Substitutions in a minibinder against a CENP-V/GFA domain-containing protein

A phenylalanine on one of the target's strands offers its ring as a resting surface for the binder's third helix. The target is a CENP-V/GFA domain-containing protein from Gammaproteobacteria, and the binder is an 81-residue helical minibinder. All structures and outcomes here are computed, and none has been checked by experiment.

Target sequence: MVKATCHCGNIVITADMLLESITSCNCSMCYRLGALWAYYTVDQVDIKVKSEATVYLWGSKVRSYHSCTFCGCTTHYTQKRDDGTNRVAINARMAAPEIFKSVNVRFFDGADTFKYVEK

Starting binder, the first baseline: LRALRQELERMMRSYGAMHSREARQVMQALRQLMRAQGQQERAAAQERVFSAVSRFMFEYNMEPGEIEQFAARVRRLMAQQ

Folding the sequences together gives this model.
């Protein structure tokens, strides 16, 4: 079980399991966020927002980026899919640093080649 | 090439994006591949097709792992040529 929070605790996410790998994407949005994405389906996570969060959409506007209105952390994005497999990507930087001892970070070049790259 | 074009058109149509800028770039890359002469030109054209398809999929919100899997399918279709 993995717990991720914004800095002030307003947004709390728990996931059933720690994934073996997470993704660093260098596209313009992900670069600015500094985010590391762990990909789940909605049934694998529980998301609690105590007050309210800011939602941002860009590009084709299919990803909704959620940030805490108080501390500004971007904790996750959500995506609805027509096939009913709604997705949640958790920003693993919101989890305790110790999780990085057991996960593999893969690098995806979302700015240019749109491929995973070897590091 | 016929099977590859059909697969790419089916995928792009499923997102309602056949007339998008990204779809036009995919179709342009396919035309370059169909016109390629010689091994070097053909290899470069194949890479342009991969790049254009991957850009389309990223824009229409496929996760990186899904892009990786579809690229493998495209590669298999090219190998059947």

The first mutant changes binder serine 54 to arginine in helix 3, where the serine rests against target Phe114. With this substitution, binding is predicted to be better. Arg54 keeps that contact, reaches target Lys115 and hydrogen bonds to the Phe114 backbone, so its length probably helps. Binder Glu68 also trades a salt bridge with target Arg106 for a hydrogen bond to the Tyr116 backbone. Arg54 joins the baseline.

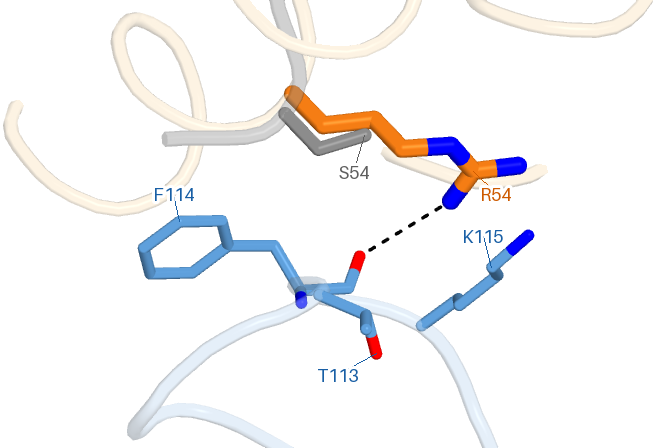
Serine 54 to arginine, with the old side chain gray, the new one orange, and target Thr113, Phe114 and Lys115 blue. The close-ups each come from a single predicted structure, whose polar contacts are dashed; a bond that most other predictions lack is treated as absent in the text.

Glycine 16 to histidine alters a binder loop residue that just grazes target Asp82. The bottom line is that predicted binding is about the same. His16 hydrogen bonds to Asp82, perhaps only replacing bonds to water. Gly16 stays.

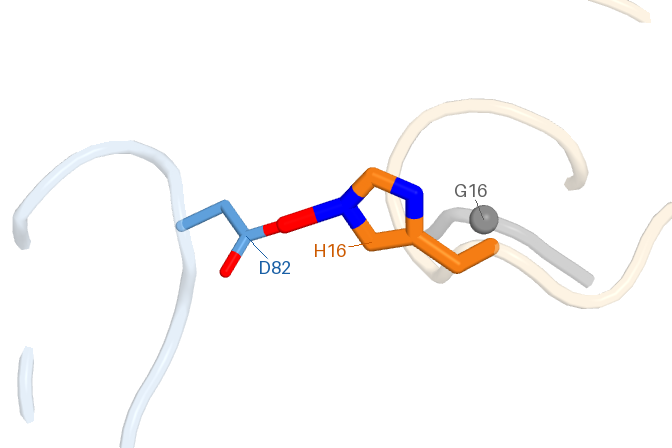
Glycine 16 to histidine beside target Asp82.

Arginine 54 to lysine replaces the side chain lying against target Phe114 and Lys115. Evaluated for predicted binding, the call is unfavorable. The mutant cannot be placed reliably, so its contacts are unknown. Since lysine keeps the charge, arginine's reach and flat, hydrogen-bonding guanidinium group may be what matter.

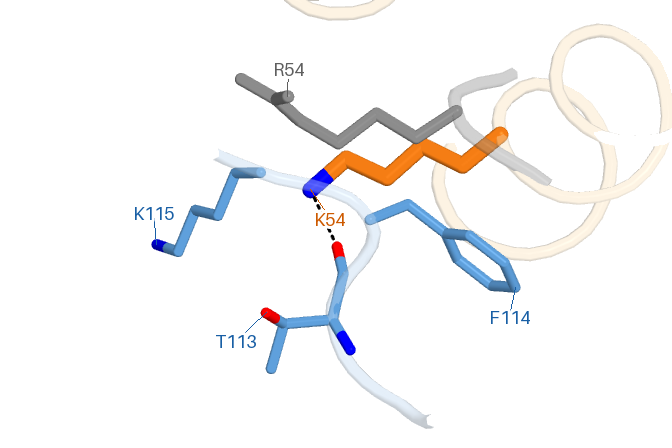
Arginine 54 to lysine near target Thr113, Phe114 and Lys115.

Arginine 55 to phenylalanine changes the next helix 3 residue, which also leans on target Phe114. Judged against the baseline, the modelled hold is looser. Phe55 still touches Phe114, so the contacts do not explain the loss. Arg55 stays.

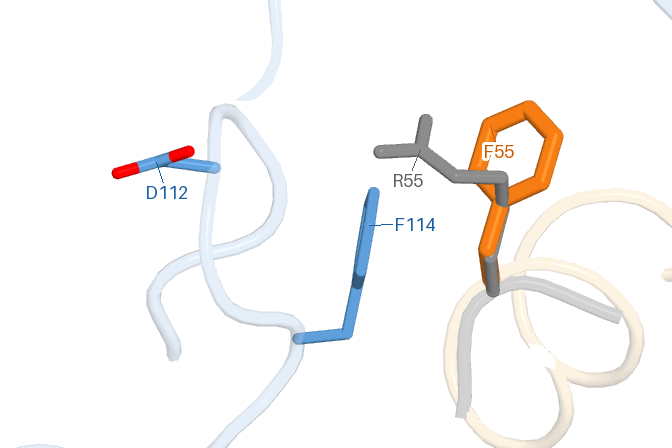
Arginine 55 to phenylalanine near target Asp112 and Phe114.

Glutamate 63 to aspartate shortens a binder loop residue that touches target Tyr39 and forms a salt bridge with Arg87. The computed verdict is neutral. Asp63 keeps both interactions, suggesting that either length puts the carboxylate within reach. Glu63 is retained.

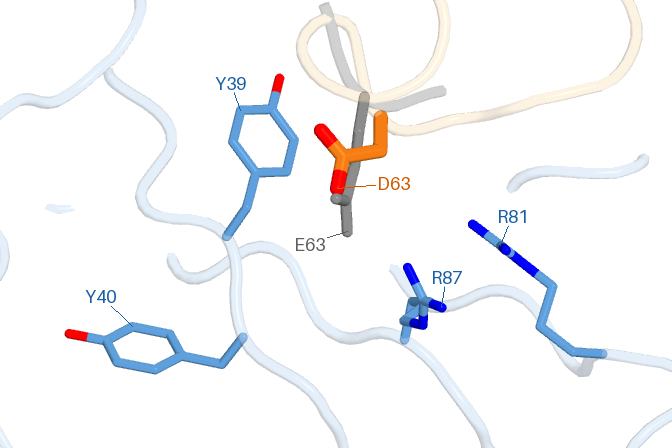
Glutamate 63 to aspartate among target Tyr39, Tyr40, Arg81 and Arg87.

Asparagine 61 to glycine, in the same loop between helices 3 and 4, removes a side chain that hydrogen bonds to target Arg81. In this mutant, the predicted hold is far stronger. The Gly61 backbone hydrogen bonds to target Gln79 and Arg81, though binder Glu68 loses its bond to target Tyr116. Glycine allows unusual backbone angles, which may let the loop fit more closely. Gly61 is carried forward.

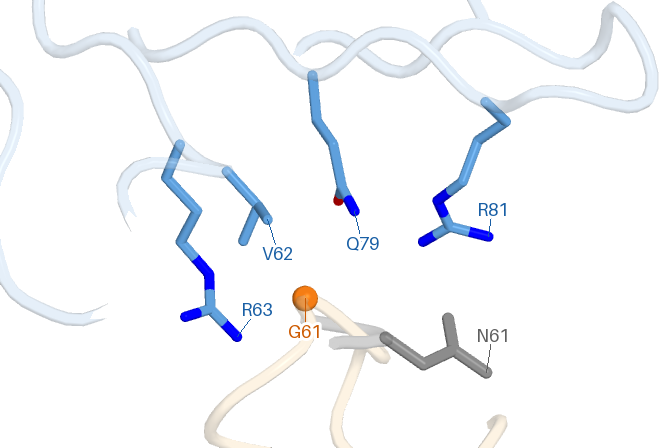
Asparagine 61 to glycine with target Val62, Arg63, Gln79 and Arg81.

Proline 64 to phenylalanine changes the start of helix 4, where proline nestles against target Tyr39, Phe108 and Tyr116. If this substitution is made, binding is expected to be far poorer. Phe64 leaves Tyr39 and reaches target Thr23 and Cys25. Binder Phe58 and Glu59 lose their packing against target Cys25 and Ser60, respectively, and Gly61 loses its bond to target Arg81. The ring seems to displace its neighbors.

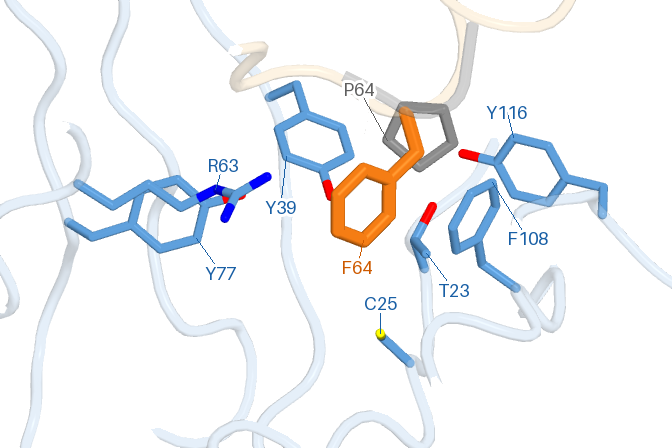
Proline 64 to phenylalanine among target Thr23, Cys25, Tyr39, Phe108 and Tyr116.

Methionine 62 to alanine trims a binder loop residue that lies against target Arg81 and bonds through its backbone to target Arg63. The upshot is improved predicted binding. Ala62 keeps the backbone bond and gives up the Arg81 contact. No new contact explains the gain, though a small side chain may let the loop settle more easily. Ala62 enters the baseline.

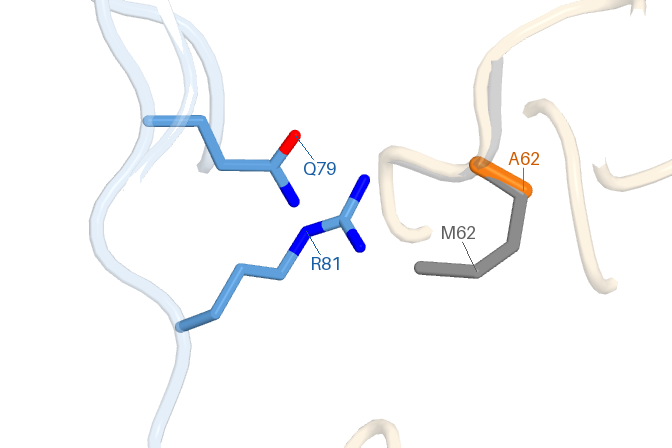
Methionine 62 to alanine beside target Gln79 and Arg81.

Phenylalanine 58 to tyrosine adds a hydroxyl to the helix 3 ring seated among target Cys25, Cys27, Phe108, Gly110 and Phe114. The call on predicted binding is neutral. Tyr58 exchanges Gly110 for contact with target Arg63 and keeps the existing backbone bond to that arginine. The shared ring probably does most of the work, and Phe58 stays.

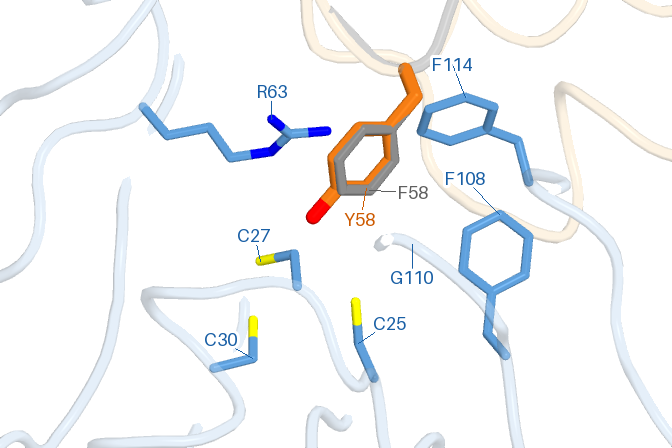
Phenylalanine 58 to tyrosine among target Cys25, Cys27, Arg63, Phe108, Gly110 and Phe114.

Proline 64 to tyrosine replaces the binder residue touching target Tyr39, Phe108 and Tyr116. Against the baseline, the modelled hold is much looser. Tyr64 keeps those partners and adds target Thr23 and Cys25, but extra contact apparently cannot replace proline's compact shape and constrained backbone.

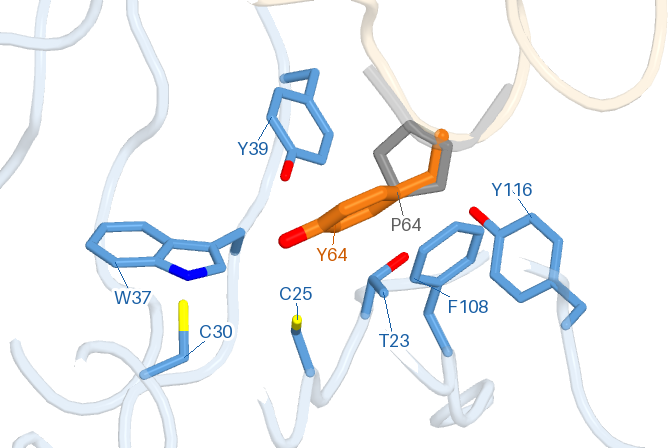
Proline 64 to tyrosine with target Thr23, Cys25, Tyr39, Phe108 and Tyr116.

Glutamate 59 to tyrosine changes a helix 3 residue that touches target Ser60 and hydrogen bonds to it through both backbone and side chain. The computed verdict is no real change. Tyr59 loses the side-chain bond but gains contact with target Gly59, possibly an even trade. Glu59 remains.

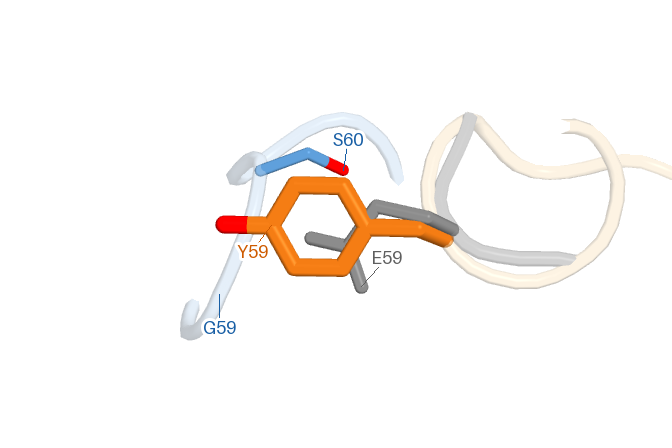
Glutamate 59 to tyrosine beside target Gly59 and Ser60.

Proline 64 to glutamate puts a charge where proline meets the target's aromatic rings. In this mutant, the predicted hold is weaker. Glu64 keeps those contacts, reaches target Thr23 and hydrogen bonds to Tyr39, while the binder's Gly65 backbone bonds to target Tyr116. These additions presumably fail to repay the loss of proline's rigidity.

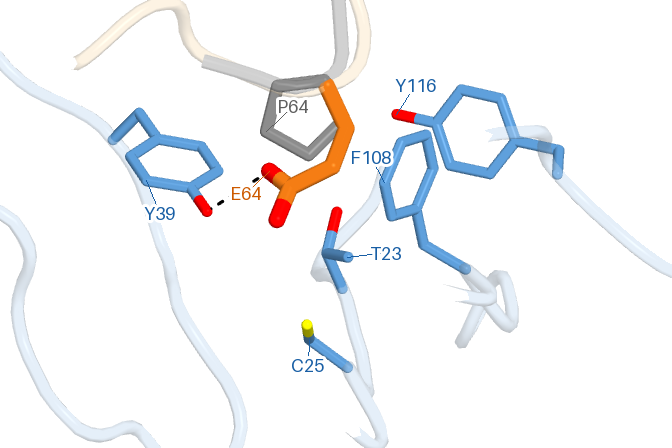
Proline 64 to glutamate near target Thr23, Tyr39, Phe108 and Tyr116.

Proline 64 to tryptophan brings the largest side chain to proline's seat on target Tyr39, Phe108 and Tyr116. With it, binding is expected to be far poorer. No dependable bound arrangement emerges, so crowding is only a guess.

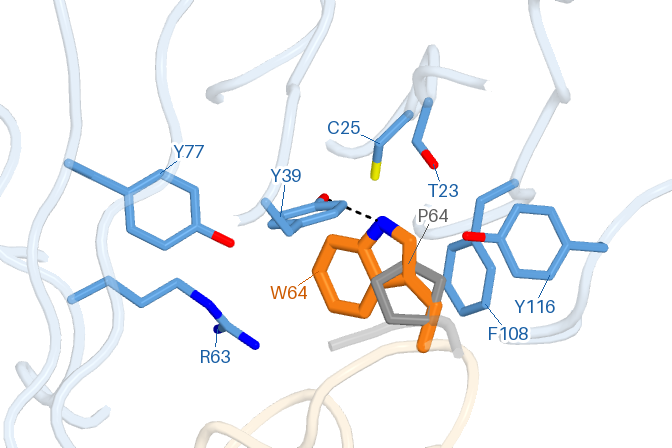
Proline 64 to tryptophan among target Thr23, Cys25, Tyr39, Phe108 and Tyr116.

Proline 64 to glutamine offers a neutral amide to the same target rings. The bottom line is poorer predicted binding. Like glutamate, Gln64 adds contact with target Thr23 and a hydrogen bond to Tyr39. The similar result suggests that losing proline matters more than charge.

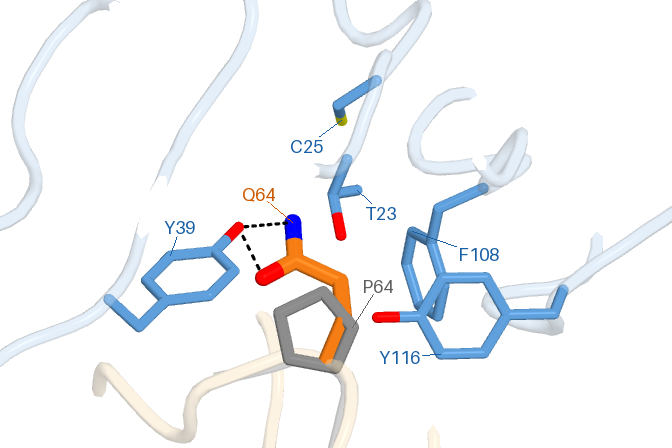
Proline 64 to glutamine near target Thr23, Tyr39, Phe108 and Tyr116.

Isoleucine 67 to alanine shrinks a helix 4 residue that only brushes target Phe108 and Phe114. On predicted binding, the call is unfavorable. Ala67 makes no lasting target contact, and binder Arg54 loses its bond to the Phe114 backbone, although Glu68 regains its salt bridge with target Arg106. Isoleucine may brace the neighboring contacts, and it stays.

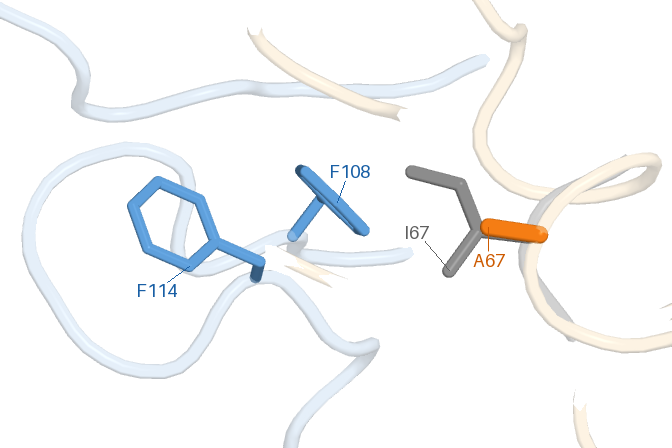
Isoleucine 67 to alanine beside target Phe108 and Phe114.

Proline 64 to valine sets a similarly sized hydrophobic residue where proline touches target Tyr39, Phe108 and Tyr116. Compared with the baseline, the modelled hold is far looser. Val64 keeps those contacts and adds target Thr23, so contacts do not explain the drop. Bulk alone seems insufficient to explain this position, which points to proline's particular geometry.

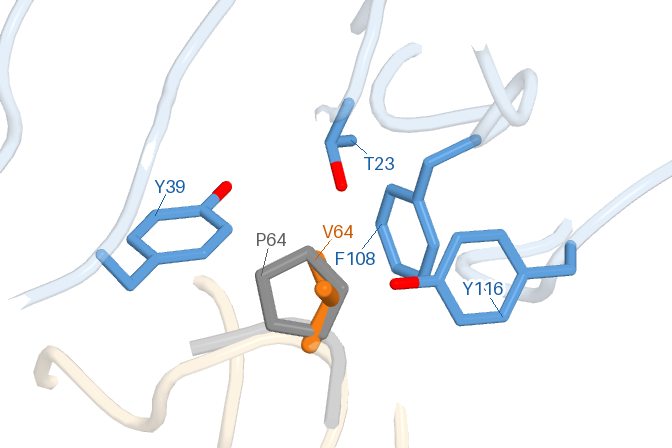
Proline 64 to valine with target Thr23, Tyr39, Phe108 and Tyr116.

The best design overall combines serine 54 to arginine, asparagine 61 to glycine and methionine 62 to alanine. It is predicted to bind far better than the start, with a confidently modelled interface.

Final binder: LRALRQELERMMRSYGAMHSREARQVMQALRQLMRAQGQQERAAAQERVFSAVRRFMFEYGAEPGEIEQFAARVRRLMAQQ

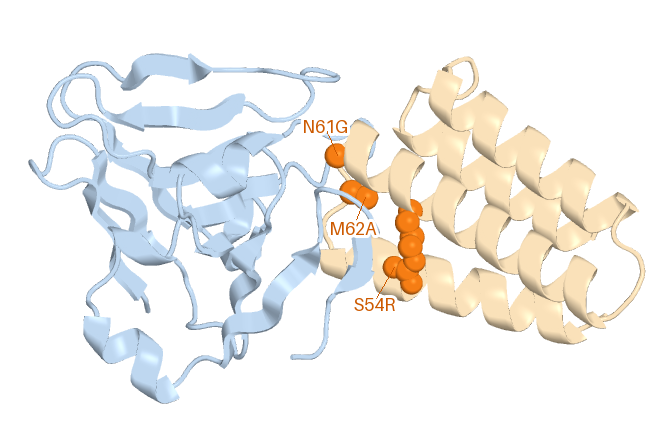
The final complex, with the target pale blue, the binder pale orange and side chains that differ from the start as orange spheres.

Against this target, the predictions favor a helix 3 that covers target Phe114, with arginine at binder positions 54 and 55 and an aromatic ring at 58 reaching target Cys25, Cys27 and Phe108. In the following loop they favor glycine at 61 and alanine at 62, small residues whose backbones bond to target Arg63, Gln79 and Arg81. Either acidic residue serves at binder position 63, opposite target Arg87, and position 59 accepts glutamate or tyrosine. Helix 4 does best with Pro64 against target Tyr39, Phe108 and Tyr116, supported by Ile67.

The predictions argue against lysine at 54, phenylalanine at 55, alanine at 67 and every replacement tried for Pro64, especially the aromatics and valine, even when the replacement touches more of the target.